Student: How can a nanobody grip a surface where hydrophobic side chains lie among charged ones that are costly to bury? The target is the GAF domain of chicken cone cGMP-specific phosphodiesterase subunit alpha'.

Target: SMEKIVHKTLQRLSQLLARDRCSMFICRSRNGIPEVATRLLNVTPTSKFEDNLVNPDKETVFPLDIGIAGWVAHTKKFFNIPDVKKNNHFSDYLDKKTGYTTVNMMAIPITQGKEVLAVVMALNKLNASEFSKEDEEVFKKYLNFISLVL

Starting nanobody, numbered sequentially: EVQLVESGGGVVQPGRSLRLSCAASGFTLSEYSMHWVRQAPGKGLEWIGNIMVGGWTNYNPSLKSLVTISRDDSTNTLYLQMNSLRAEDTAIYYCARVDIYGPGDHPPKYYWGKGTLVTVSS

Co-folded model of the target and the binder:
Amino acid sequence: SMEKIVHKTLQRLSQLLARDRCSMFICRSRNGIPEVATRLLNVTPTSKFEDNLVNPDKETVFPLDIGIAGWVAHTKKFFNIPDVKKNNHFSDYLDKKTGYTTVNMMAIPITQGKEVLAVVMALNKLNASEFSKEDEEVFKKYLNFISLVL
Amino acid sequence: EVQLVESGGGVVQPGRSLRLSCAASGFTLSEYSMHWVRQAPGKGLEWIGNIMVGGWTNYNPSLKSLVTISRDDSTNTLYLQMNSLRAEDTAIYYCARVDIYGPGDHPPKYYWGKGTLVTVSS
């Protein structure tokens, strides 16, 4: 399935970024209002697809303007965020629900034409305070592939 | 009880401006992300934009040069300023509150008003 293909891509990306985890949110509209919803969560080099796939009854849904995922979907821009606590768009809602602490991240929109189909995130660079410029290039390069399968 | 009441609609000539209001009760408007949405005759809902808790605004790219969203915390009222109105702007305009939700929550209640009709006609 498309989700399995994306999952494999995110696993390879996590390997290249030295054990960072990756997540993907799907962009959609409900009642005319844009939103993002969790689709693949906490993908690592060793995690299983079945554990990372978010079923519809397990989704966390953000209005477009809340959280980094919604902000990326709205602005259609890549962000490298060295400290999420200093970013006015960061929401710790999902962190609180899962017991995870996000410190830094990269986030990129997956687009088709002018539309954002999904947002992919890489969370918490290991053994550094932020993702490097080289990390950005790897992230962007691999995620071009995801736009082809969506 | 959460209530939203839109007002300020009516018949307006092309090229004119109009300001819509949304009076909120039962909650403090500035504590939530508030949205404006419209529905033209025979069409689906179209998102216009929002104002975030911190006061930042976001707009549908196709409308951003024509609209401004603001709020007045002292009156708990949300506003939509529309400029250079065109016939295609004829629609019922709604304000809405939408919350984050996750597993174990009920699906979000979209808190809507009944809307206010704007007709752009010569």

Tutor: It needs to cover the greasy patches while leaving polar groups with partners or water. Every structure and binding change here is computed, not measured. Each mutant is compared with its parent, the best design so far.

Student: What is the expected effect of the binder mutations His35Val, Tyr59Leu and Tyr110Leu, one in each CDR loop?

Tutor: The parent has no reliable pose, so its contacts are unknown. Binding is expected to diminish. The mutant cannot be placed reliably either, leaving the reason open.

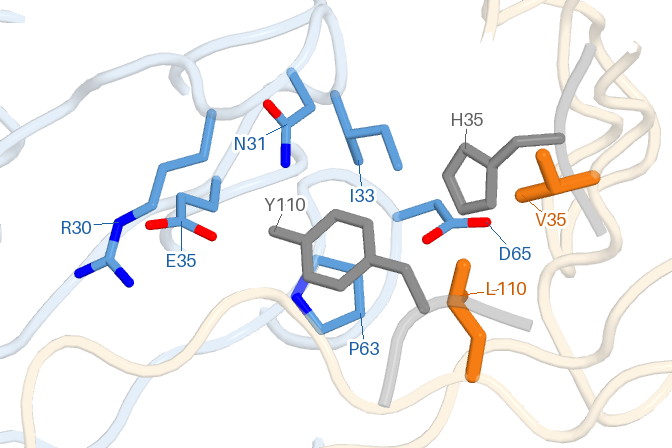
Tyr110Leu and His35Val with target Arg30, Ile33, Pro63 and Asp65; old side chains are gray, new ones orange and target residues blue. The close-ups each come from a single predicted structure, whose polar contacts are dashed; the text follows the consensus of the predictions, so the two can differ.

Student: Would Leu29Ile in CDR1 with Trp56Asn in CDR2 be preferred over the parent?

Tutor: No, neither design is predicted to bind better. The pose remains uncertain, and the parent stays.

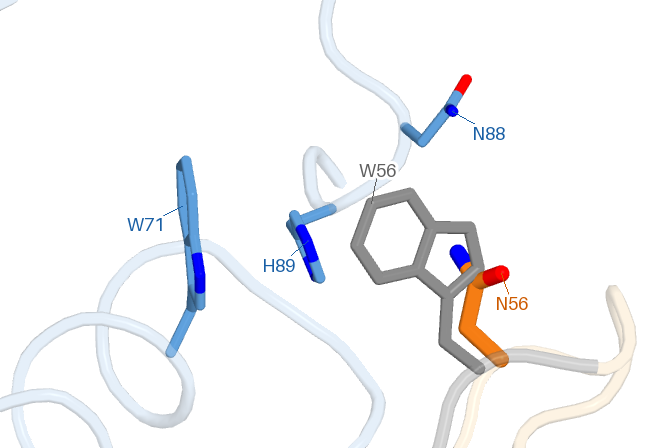
Trp56Asn with target Trp71, Asn88 and His89.

Student: Should I prioritize Asp99Val with Asp105Trp, both in CDR3?

Tutor: No, predicted binding falls. Hydrophobic groups replace two negative charges, but no trustworthy pose explains the loss.

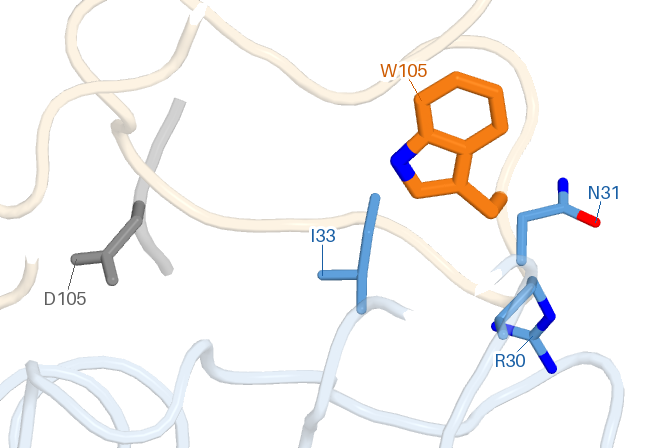
Asp105Trp with target Arg30, Asn31 and Ile33, the parent overlaid on the mutant's pose.

Student: Do Asn58Tyr in CDR2 and Pro107Arg in CDR3 leave the target bound more firmly?

Tutor: No, less firmly in the prediction. The contacts are still too uncertain to interpret.

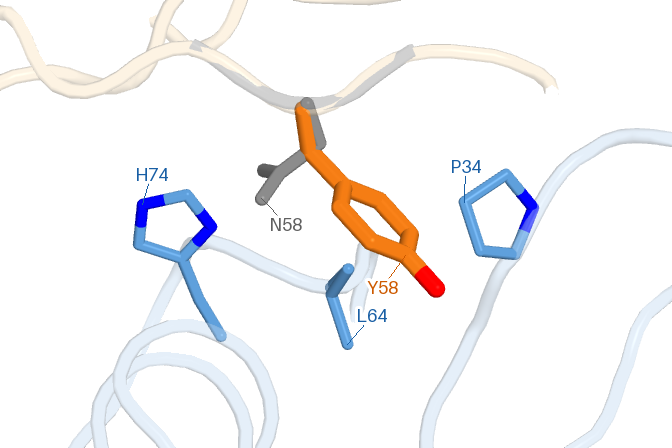
Asn58Tyr with target Pro34, Leu64 and His74, the parent overlaid on the mutant's pose.

Student: True or false: with Met52Gly and Asn58Tyr in CDR2, plus Pro103Leu in CDR3, the nanobody binds less well.

Tutor: False; it is predicted to bind far better, and becomes the parent. A credible pose appears, with binder Tyr58 lying against target Leu64, Asp65 and His74 and hydrogen-bonding to His89. Binder Leu103 meets target Lys58, while Gly52 grazes target Asp65. Removing methionine may make room for this fit. Still, no mutation earns the credit alone, and Asn58Tyr also features in the previous, poorer mutant.

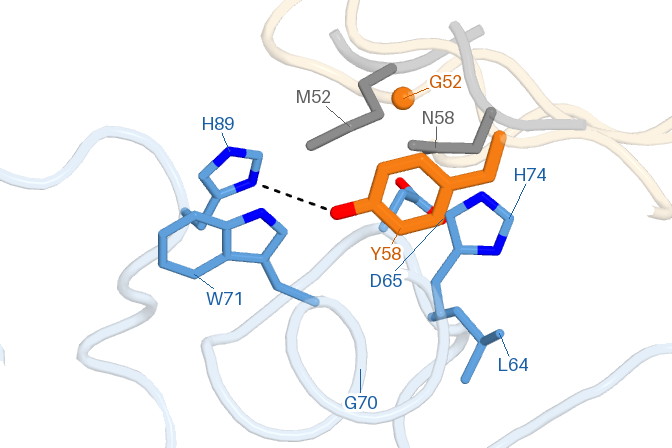
Asn58Tyr and Met52Gly with target Leu64, Asp65, Trp71, His74 and His89.

Student: What should I expect from Gly52His with Tyr101His?

Tutor: Gly52 only brushes target Asp65. Tyr101, in CDR3, hydrogen-bonds to target Arg30 and rests on target Val61, their backbones also bonding. The mutations are expected to diminish binding. His52 reaches target Asp65 and Ile66, His101 keeps only the backbone bond, and binder Ser33 and Val98 lose target Pro63. Crowding at position 52 is plausible but not isolated.

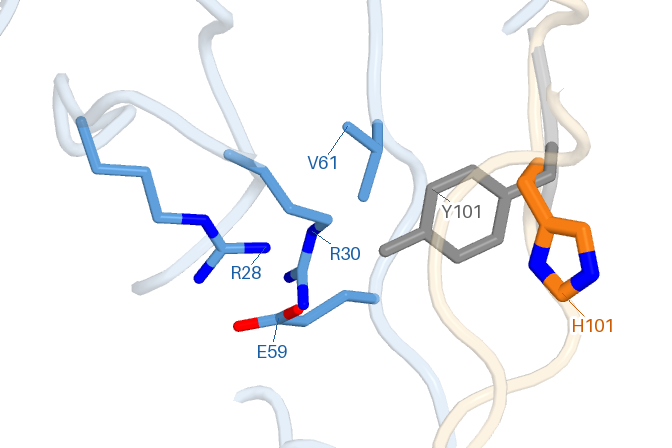
Tyr101His with target Arg28, Arg30, Glu59 and Val61.

Student: Would Trp56Phe with His106Asn be preferred?

Tutor: Trp56 rests against target Asn88 and His89, while His106, in CDR3, has no lasting partner. Yes, predicted binding is slightly better, so both carry forward. Phe56 keeps the same neighbors and Asn106 finds no steady one, so contacts don't explain the gain.

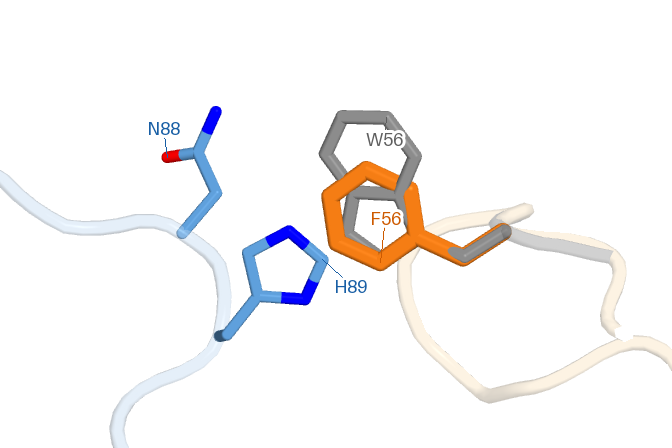
Trp56Phe with target Asn88 and His89.

Student: Phe56Asn and Tyr101Gly remove the rings beside target Asn88 and His89, and Arg30 and Val61, respectively. Is the target held more firmly?

Tutor: Yes, slightly more firmly as modelled, making this the parent. Asn56 hardly reaches its neighbors, but Gly101 retains the backbone bond to target Val61. Binder Pro108 now covers that valine and Tyr110 meets target Arg30, perhaps compensating for the missing tyrosine.

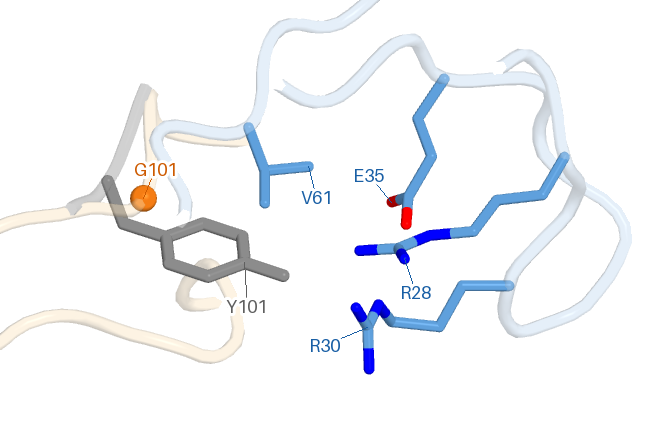
Tyr101Gly with target Arg28, Arg30, Glu35 and Val61.

Student: True or false: Gly54Arg in CDR2 with Gly104Glu in CDR3 weakens binding.

Tutor: Neither glycine touches the target consistently. False; predicted binding is about equal, and the parent stays. Arg54 leans on target Asn88 and hydrogen-bonds to its backbone, while Glu104 has no steady partner. Extra contacts need not bring a gain.

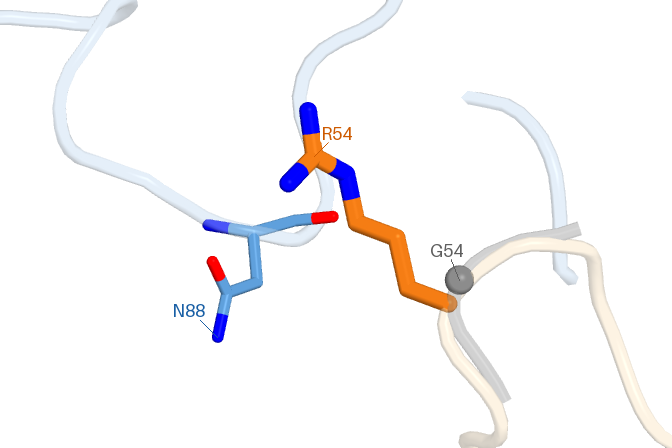
Gly54Arg with target Asn88.

Student: Should I prioritize Asn56Phe with Ile100Val?

Tutor: Asn56 skims target Asn88 and His89, and Ile100, in CDR3, nestles against target Phe62, Ile66 and Tyr93. There is no particular reason to; predicted binding is essentially unchanged, so neither is kept. Phe56 restores closer contact, and Val100 reaches the same hydrophobic cluster, suggesting a smaller branched side chain suffices.

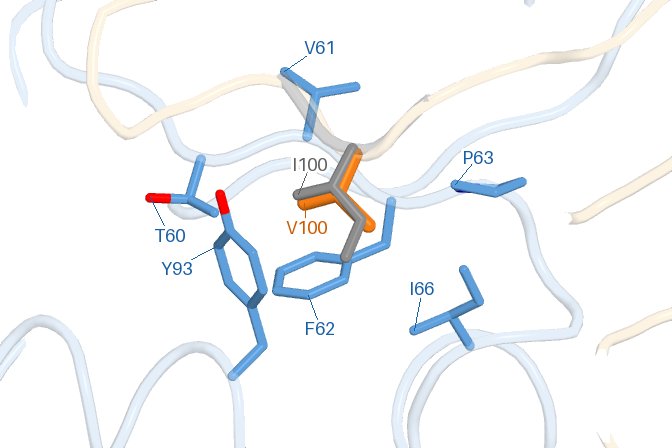
Ile100Val with target Phe62, Ile66 and Tyr93.

Student: What is the expected effect of His35Tyr, Asn50Met and Gly102Lys?

Tutor: His35 in CDR1 contacts target Ile33, Asn50 in CDR2 hydrogen-bonds to target Asp65, and Gly102 in CDR3 brushes target Glu59 and Thr60. Binding is expected to diminish greatly. The pose shifts: Tyr35 adds target Pro63, Lys102 has no stable partner, and Met50 touches the aspartate without bonding. Covering a carboxylate without a hydrogen-bond donor may contribute to the loss.

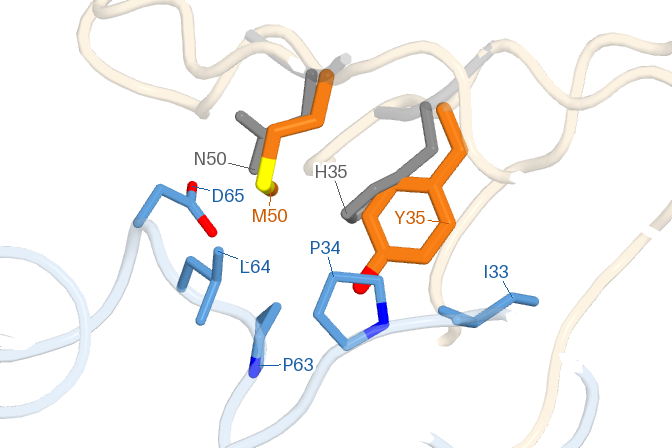
His35Tyr and Asn50Met with target Ile33, Pro63 and Asp65.

Student: Would Leu103Glu with Tyr110Val be preferred?

Tutor: In this parent, Leu103 lies along target Lys97. Tyr110 covers target Arg30 and Ile33 and hydrogen-bonds to the arginine's backbone. No, the parent is predicted to bind far better. The mutant has no dependable pose. Leucine may suit the lysine's hydrocarbon stem better than glutamate does, and valine lacks tyrosine's reach, but their effects cannot be separated.

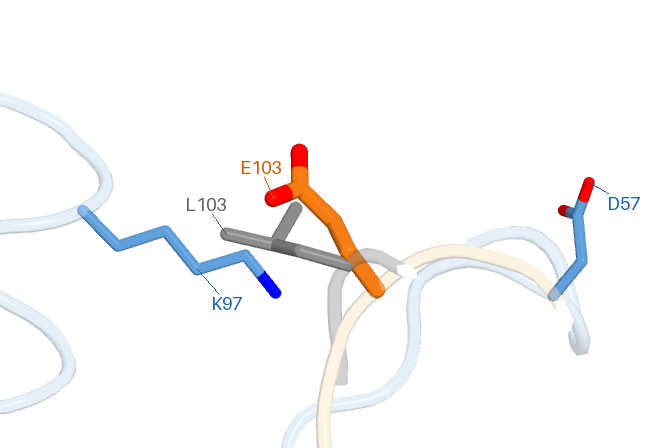
Leu103Glu with target Asp57 and Lys97.

Student: His35Tyr and Ile100Glu alter the residues facing target Ile33 and the Phe62, Ile66 and Tyr93 cluster. Is the grip firmer?

Tutor: No, it is predicted to be much weaker. The binder moves, Tyr35 again adds target Pro63, and Glu100 loses the cluster. A charge probably suits that greasy patch poorly, although Tyr35 may share the blame.

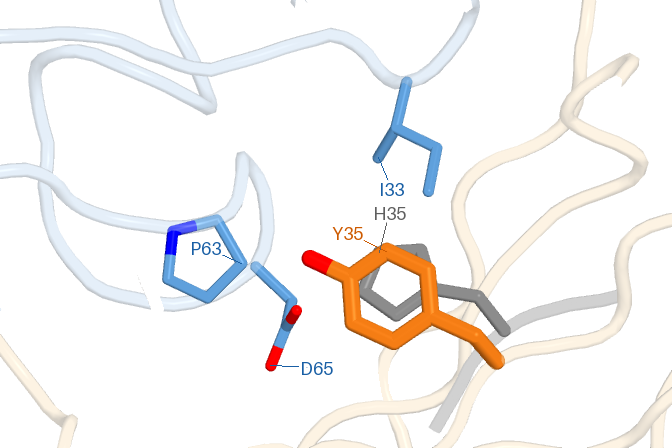
His35Tyr with target Ile33, Pro63 and Asp65.

Student: True or false: with Asp99Trp and Ile100Gly, binding no longer matches the parent's.

Tutor: Asp99 grazes target Val61, and Ile100 occupies that same cluster. True; predicted binding is far worse. In a shifted pose, Trp99 finds no lasting contact, Gly100 merely brushes target Pro63, and binder Asn50 loses target Asp65. Removing the hydrophobic anchor is a likely cause, though tryptophan's bulk could also matter.

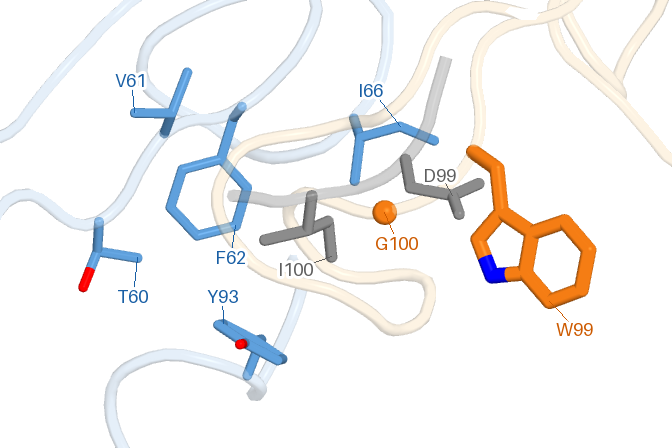
Ile100Gly and Asp99Trp with target Val61, Phe62, Ile66 and Tyr93.

Student: Should I prioritize Ser33Val with Tyr110Gln?

Tutor: Binder Ser33, in CDR1, touches target Pro63 and hydrogen-bonds to Asp65, while Tyr110 spans target Arg30 and Ile33. No, predicted binding falls sharply. Val33 contacts target Pro63 and Ile66, but neither it nor binder Asn50 bonds to the aspartate, though binder Tyr58 now does. Gln110 keeps target Arg30 and bonds to Asn31 but loses Ile33. Both the rearranged hydrogen bonds and the missing ring could be costly.

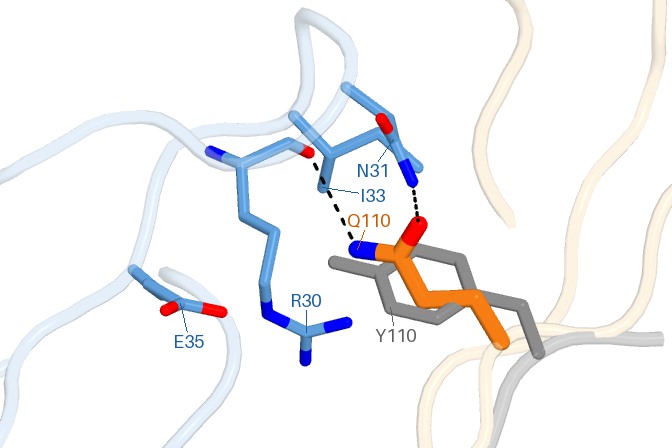
Tyr110Gln with target Arg30, Asn31, Ile33 and Glu35.

Student: Which design comes out best overall?

Tutor: The one carrying Met52Gly, Trp56Asn, Asn58Tyr, Tyr101Gly, Pro103Leu and His106Asn. It has a confidently modelled interface and far better predicted binding than the start.

Its sequence: EVQLVESGGGVVQPGRSLRLSCAASGFTLSEYSMHWVRQAPGKGLEWIGNIGVGGNTYYNPSLKSLVTISRDDSTNTLYLQMNSLRAEDTAIYYCARVDIGGLGDNPPKYYWGKGTLVTVSS

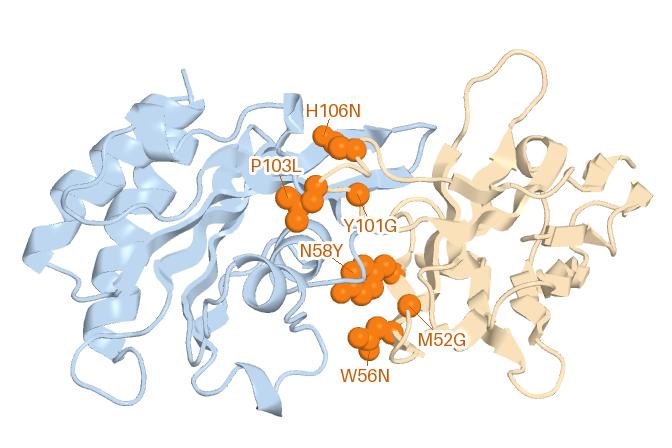
The final complex, with the target pale blue, the binder pale orange and side chains differing from the start as orange spheres.

Student: What does this target want from a binder?

Tutor: The predictions favor a branched hydrophobic residue at binder position 100 against target Phe62, Ile66 and Tyr93, and small hydrogen-bond donors at 33 and 50 for target Asp65. They favor tyrosine at 58 beside target Leu64, Trp71, His74 and His89, tyrosine at 110 over target Arg30 and Ile33, and leucine at 103 along target Lys97. Glycine suffices at 101 for the backbone bond to target Val61, and 56 is tolerant.

Since the mutations come in groups, the warnings are inferences: avoid added bulk at binder positions 35 and 52, glutamate at 100 or 103, stripping the side chain at 100 or the ring at 110, and nonpolar replacements for the donors facing target Asp65.